# A nanobody against ribonuclease VapC, mutation by mutation

Let us begin with an isoleucine. It sat on a helix of the bacterial ribonuclease VapC, our target, and every CDR loop of the starting nanobody leaned against it. Each structure and effect described here came from computer prediction, not measurement.

The target: MSEVVLDASALLAVFNGEPGSDRVIEALPEAVISAVNLAEVATKLQERGMPDDRIRANIEALELTVIPLEMGLAIDTGLLRAATRSAGLSLGDRACLALAGSLGATAVTTDRAWQDLDIGIAIELAR

The starting binder, numbered sequentially rather than by an antibody scheme: DVQLQASGGGSVQAGGSLRLSCVASQNISSFFFMGWYRQVPGSQRERVALILGGLILYAGSVEGRFTISRDNAKNSIYLQMNNLKPEDSAVYYCRALGKSSYWGQGTQVTVSS

Predicted starting complex, target first:
């Protein structure tokens, strides 16, 4: 299946050269990302010391397909808390999953906590 | 299938420069990803410089000294390596990602102190 949704950890792995980055790079031409997860990526790059203008330029250069968090997705994001509570997923993690569910796409993450979720959404661990 | 041919390696004194070239057998404008990797015997290949669409990333050890570039008209990518250090000595490989992962033949870079 060609369509994937990236969580923040997956995109950060590309920037940071972390394990799993090659898999994410292969998926980038077909990938989408929630605006919520993109915000998380920008925050993490700033926390690691990248200047703000460089963060903006680098993200723009990727030309990602970014999906806003509209009402339906926002509600779905909230409602995923019950099924994901034991894995400790953040709001951003649930936004990624809600988007993947809505598109029938696979969510790609580097976070092992997602592996054991049984929520009817396809999840791939990029490692 | 895409074939990549890397060239431009050689021996140089520390502080010197080399320019590596990688020529593809077909139009490279369709590749989202192209890049350079290097390998020292007994170690894993490591990232040196990547082009991902419009984004360029460098390994920290080469940032400011190496420049990756792309010439779609010549179906080529280049790695300009300035201020070379002995620790840059390695076999350098180019890579492209299309329907599968394509690797060039290595080109040896040797930097003497």
């Amino acid at each position: 299946m060609s369509e994937v949704v990236l969580d923040a950890s997956a995109l950060l792995a590309v920037f940071n050269g972390e394990p799993g980055s090659d898999r994410v790079i292969e998926a980038l031409p077909e990938a989408v990302i929630s605006a919520v997860n993109l915000a998380e990526v920008a925050t993490k790059l700033q926390e690691r010391g990248m200047p703000d203008d460089r963060i903006r330029a680098n993200i723009e250069a990727l030309e990602l397909t970014v999906i806003p968090l509209e009402m339906g997705l926002a509600i779905d994001t909230g409602l995923l808390r019950a099924a994901t509570r034991s894995a400790g997923l953040s709001l951003g993690d649930r936004a990624c999953l809600a988007l993947a569910g809505s598109l029938g796409a696979t969510a790609v993450t580097t976070d092992r906590a997602w592996q054991d979720l049984d929520i009817g959404i396809a999840i791939e661990l990029a490692r | 299938d895409v074939q990549l041919q890397a060239s431009g390696g050689g021996s140089v004194q520390a502080g010197g420069s080399l320019r590596l070239s990688c020529v593809a057998s077909q139009n490279i404008s369709s590749f989202f990803f192209m890049g350079w990797y290097r390998q020292v015997p007994g170690s894993q290949r490591e990232r040196v410089a990547l082009i991902l669409g419009g984004l360029i990333l460098y390994a920290g050890s080469v940032e400011g000294r190496f420049t990756i570039s792309r010439d779609n008209a010549k179906n080529s990518i280049y790695l300009q390596m300035n201020n070379l250090k002995p620790e840059d000595s390695a076999v350098y490989y180019c890579r492209a990602l299309g329907k599968s992962s394509y690797w060039g033949q290595g080109t040896q870079v040797t930097v003497s102190s």

That isoleucine was target I25. With V14, F15, L28 and L62 it formed a hydrophobic patch, bordered by the target's acidic D22, E26, E60 and E63. Each mutant was compared with its parent, the best design up to that point.

## F32H

After F32H, the binder was predicted to hold the target more tightly than its parent did. In CDR1, phenylalanine had rested on target L28 and P29. Histidine stayed on P29 and added a hydrogen bond to the I25 backbone, something a phenyl ring cannot offer. Binder L52 also settled against target L28 and L62, so both changes may have helped. H32 was carried forward.

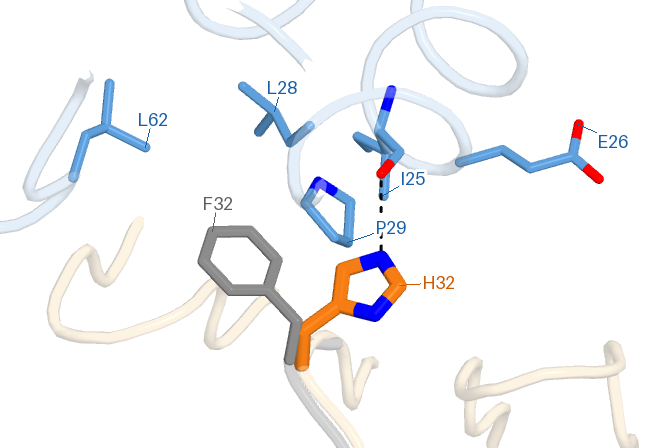
F32H beside target I25, L28 and P29, with the old side chain gray, the new one orange and target residues blue. Each close-up shows one of several predicted models, with close polar atoms joined by dashes; the text goes by what most predictions agree on, which may be fewer bonds.

## G53R

G53R was expected to improve binding greatly. This CDR2 glycine had only grazed target A61. Arginine lay along target L28 and hydrogen-bonded to the backbones of L62 and E63, apparently filling unused space. In the framework, binder R47 gained a hydrogen bond to target S21. This mutant became the parent.

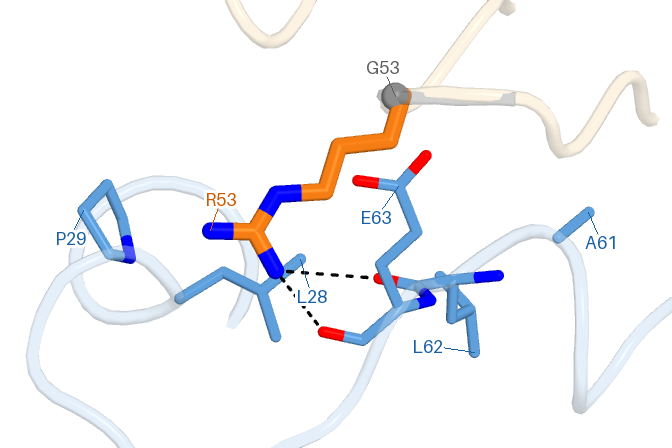
G53R with target L28, A61, L62 and E63.

## G54R

With G54R next door, the modelled complex formed about as readily. Arginine kept glycine's backbone hydrogen bond to target A61, leaned on that residue, bonded to the E60 backbone and made a salt bridge with E63. Those extra contacts brought no clear gain, and the parent stayed.

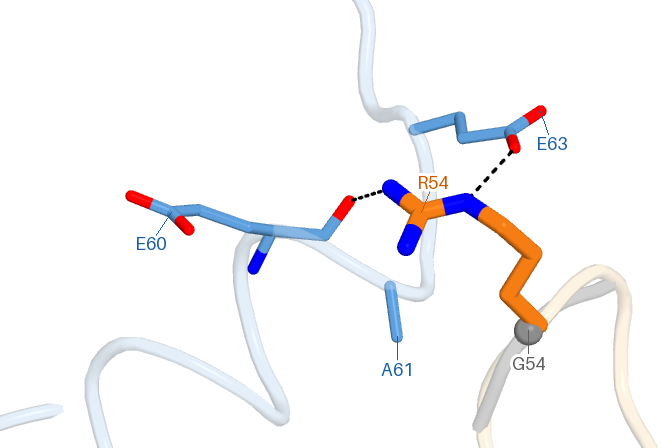
G54R with target E60, A61 and E63.

## L52G

After L52G, the predicted grip was far looser than the parent's. This CDR2 leucine had nestled among target I25, L28 and L62, whereas glycine made no lasting contact. Binder H32 also lost its hydrogen bond, and R53 came off target L28. The leucine probably both covered the patch and supported its neighbours, and it was retained.

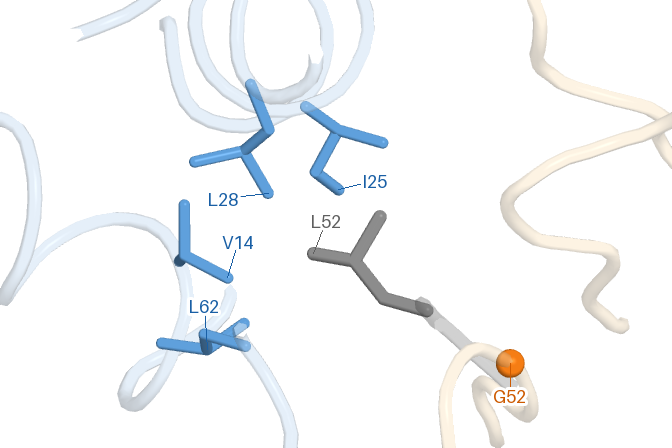
L52G with target I25, L28 and L62.

## H32F+F33Y+G54W

H32F+F33Y+G54W was expected to weaken binding. Phenylalanine touched target I25 and P29 without histidine's hydrogen bond, tyrosine kept the old contact with I25, and tryptophan lay over A61 and E63, hydrogen-bonding to the latter. Binder R53 meanwhile let go of target L28 and E63. Undoing F32H plausibly contributed, though the blame could not be divided. The set was dropped.

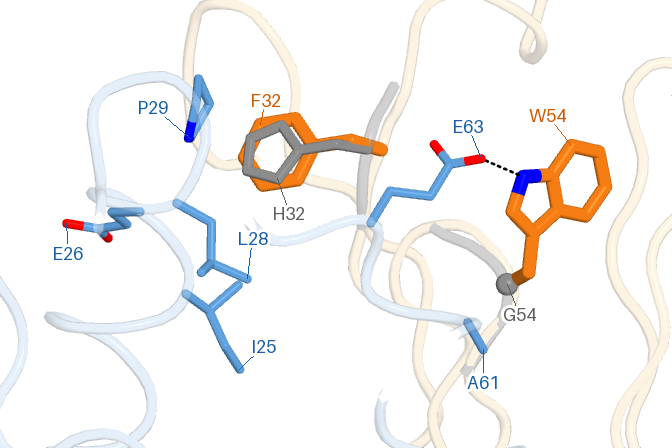
H32F and G54W with target I25, P29, A61 and E63.

## L50G+L55F+R95G

With L50G+L55F+R95G, the complex was predicted to form far less readily. The glycines removed a faint CDR2 contact with target I25 and a CDR3 salt bridge to D22. At binder position 55, phenylalanine still met target F15 and L62 but traded N58 for A61, and binder G54 lost its backbone bond to A61. The larger ring may have disturbed CDR2, but it was never tested alone. The parent stood.

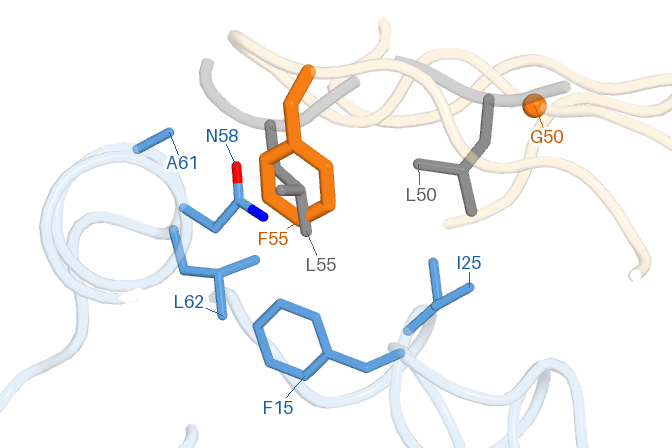
L55F and L50G with target F15, I25, N58, A61 and L62.

## S100G

After S100G, the modelled binder held on about as tightly as its parent. Neither residue at this CDR3 position made a lasting contact with the target, so there was presumably little to lose. Serine stayed.

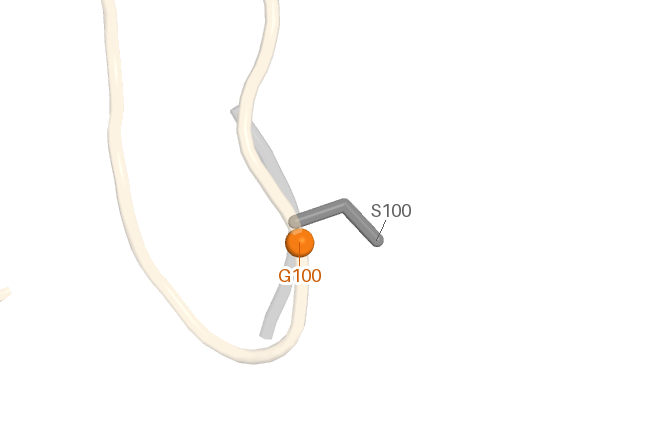
S100G, with no target residue near enough to draw.

## M34L+G54R+L97V

M34L+G54R+L97V was expected to improve binding. Arginine again added contacts with target E60, A61 and E63. In CDR3, the smaller valine sat on target I25 and E26, as leucine had, while position 34 in CDR1 remained off the interface. Recall that G54R alone had changed little. The contacts did not explain why the combination did better, and all three mutations passed together into the new parent.

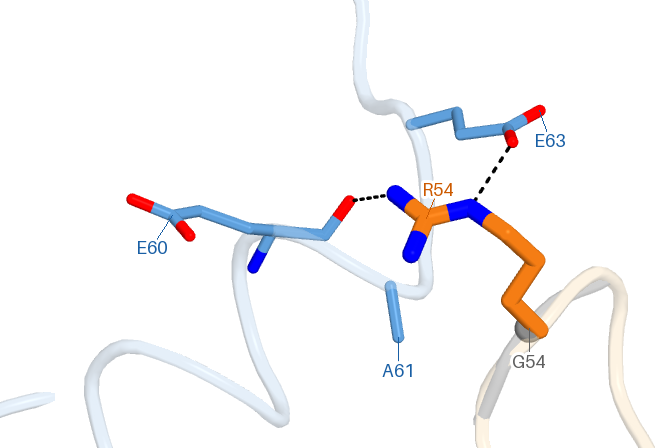
G54R, from the combined mutant, with target E60, A61 and E63.

## R54K

When the binder underwent R54K, the computed complex formed about as readily. Lysine gave up the hydrogen bond to target E60 but preserved the backbone bond to A61 and the salt bridge to E63. Either positive side chain seemed to suit this acidic edge, and arginine remained.

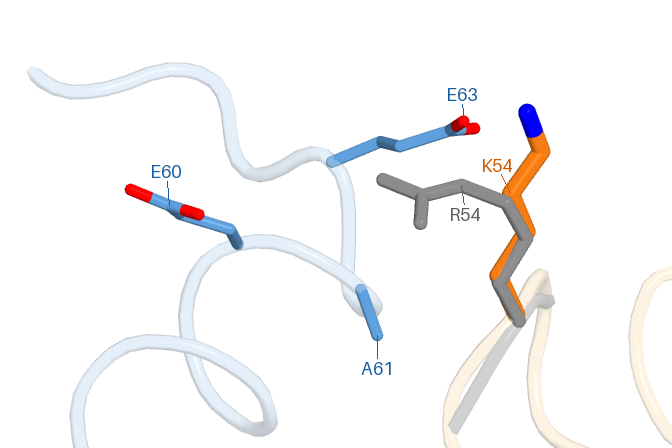
Binder R54K with target E60, A61 and E63.

## L55S

After L55S, the binder was predicted to hold on far more loosely than its parent. Leucine had fitted against target F15, N58 and L62; serine reached only A61 and L62. Binder R54 also lost its bond to target E60. A small polar group was probably poor cover for the ring of target F15. Leucine was kept.

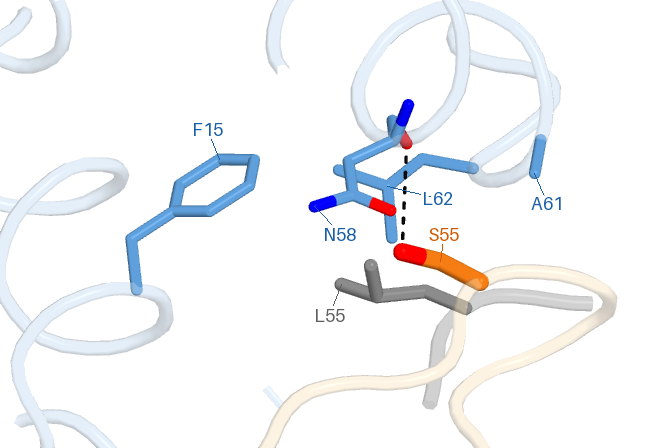
L55S with target F15, N58, A61 and L62.

## F33M

F33M was expected to leave binding much as it was. Methionine took over the phenylalanine's contact with target I25, suggesting that this CDR1 position could supply hydrophobic surface without a ring. The parent was unchanged.

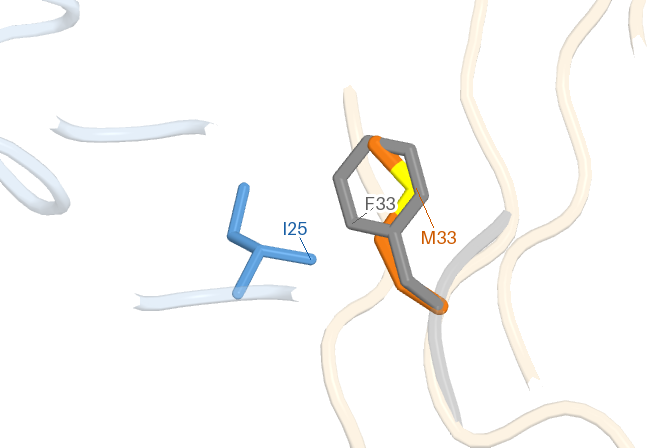
F33M with target I25.

## R95H

With R95H, the complex was predicted to form about as readily. In this parent, the CDR3 arginine made salt bridges to target D22 and E26, and histidine offered no stable contact in their place. Those bridges were apparently dispensable, perhaps because water competes well for surface charges. Arginine stayed.

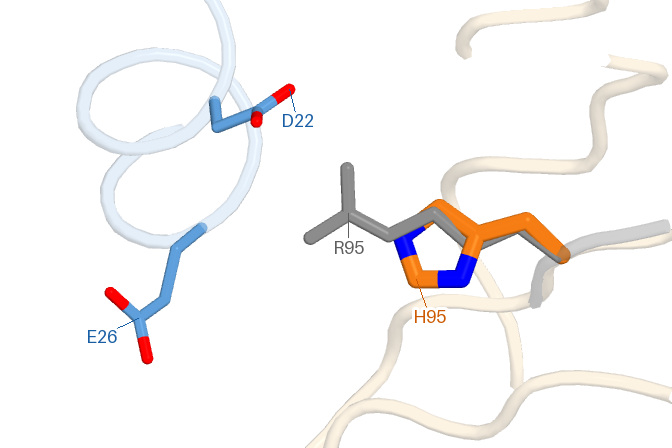
R95H with target D22 and E26.

## H32F+R53K+R54G

After H32F+R53K+R54G, the computed hold was looser than the parent's. Phenylalanine forfeited the hydrogen bond to target I25. Lysine merely brushed target A61, L62 and E63, without arginine's backbone bonds or its contact with L28. Glycine kept only the backbone bond to target A61. Any of these losses could have mattered, and the mutant was set aside.

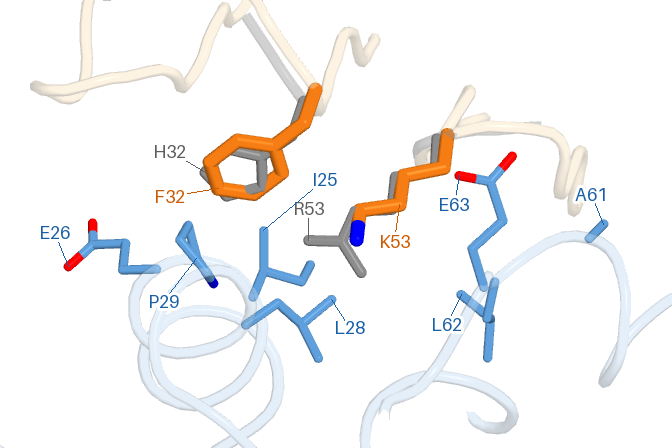
R53K and H32F with target I25, L28, P29, L62 and E63.

## L52S

L52S was expected to weaken binding severely. Serine abandoned target I25, L28 and L62 and scarcely reached A61. The binder shifted on the target, with its H32 and R53 both losing contacts. As with glycine, the likely cause was missing hydrophobic bulk, so leucine stayed.

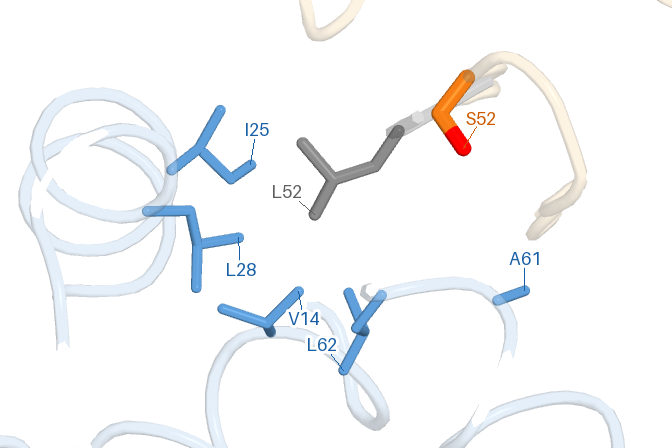
L52S with target I25, L28, A61 and L62.

## R95I

With R95I, the modelled complex formed less readily. The salt bridges to target D22 and E26 vanished, but histidine had lost them too without clear cost. This time CDR1 also changed: binder H32 left target I25 and P29, and F33 moved from I25 onto L28 and P29. The branched isoleucine may have unsettled that loop indirectly. It was not adopted.

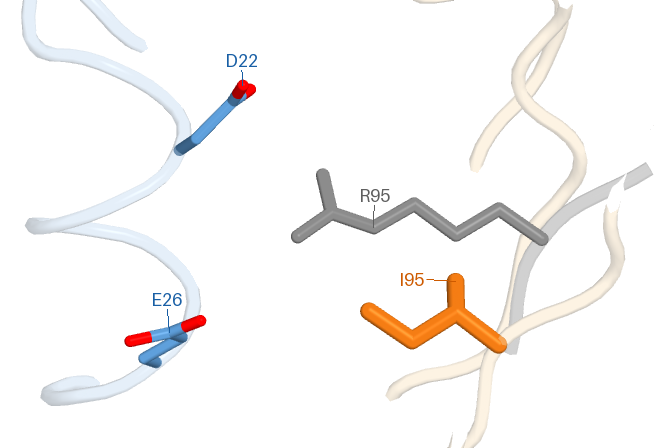
R95I with target D22 and E26.

## R53M

After R53M, the predicted grip was about as tight as the parent's. Methionine lacked arginine's hydrogen bonds to the target backbone, yet lay against L28, P29, L62 and E63. That suggested the earlier gain at this position owed more to filling space than to charge. Arginine was retained.

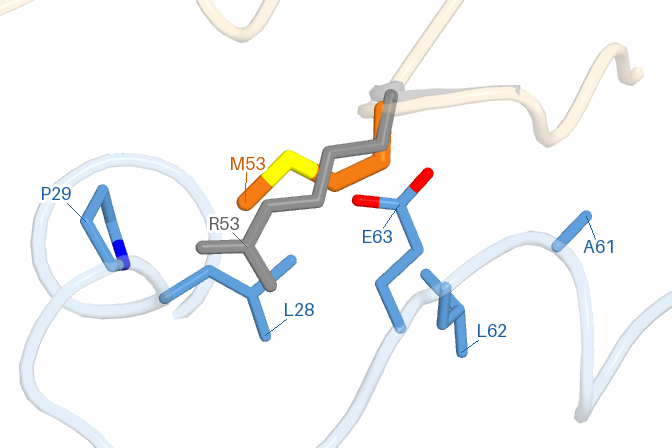
R53M with target L28, P29, L62 and E63.

## What VapC asked of a binder

The best design carried F32H+M34L+G53R+G54R+L97V. It was predicted to bind far better than the starting nanobody, with a confidently modelled interface.

Its sequence: DVQLQASGGGSVQAGGSLRLSCVASQNISSFHFLGWYRQVPGSQRERVALILRRLILYAGSVEGRFTISRDNAKNSIYLQMNNLKPEDSAVYYCRAVGKSSYWGQGTQVTVSS

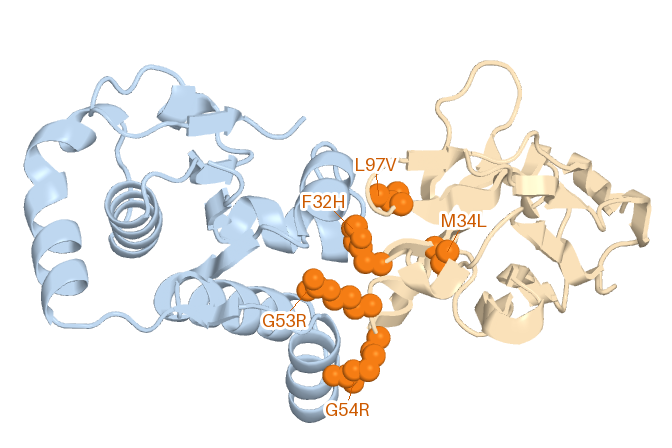
The final complex, with the target pale blue, the binder pale orange and side chains that differ from the start as orange spheres.

Above all, the predictions favored CDR2 leucines on the hydrophobic patch: binder L52 against target I25, L28 and L62, and binder L55 against target F15, N58 and L62. At binder position 53 they favored a long side chain that reached target L28, either arginine or methionine. At 32 they preferred histidine, bonded to the target backbone, over phenylalanine.

Other binder positions looked more forgiving. Position 33 accepted phenylalanine or methionine, and 95 arginine or histidine. Position 54 took arginine or lysine opposite target E63, although arginine appeared in an improvement only alongside M34L+L97V.

The predictions argued against glycine or serine at binder position 52, serine at 55 and isoleucine at 95. On this surface, they rewarded keeping the hydrophobic patch covered more consistently than adding salt bridges around it.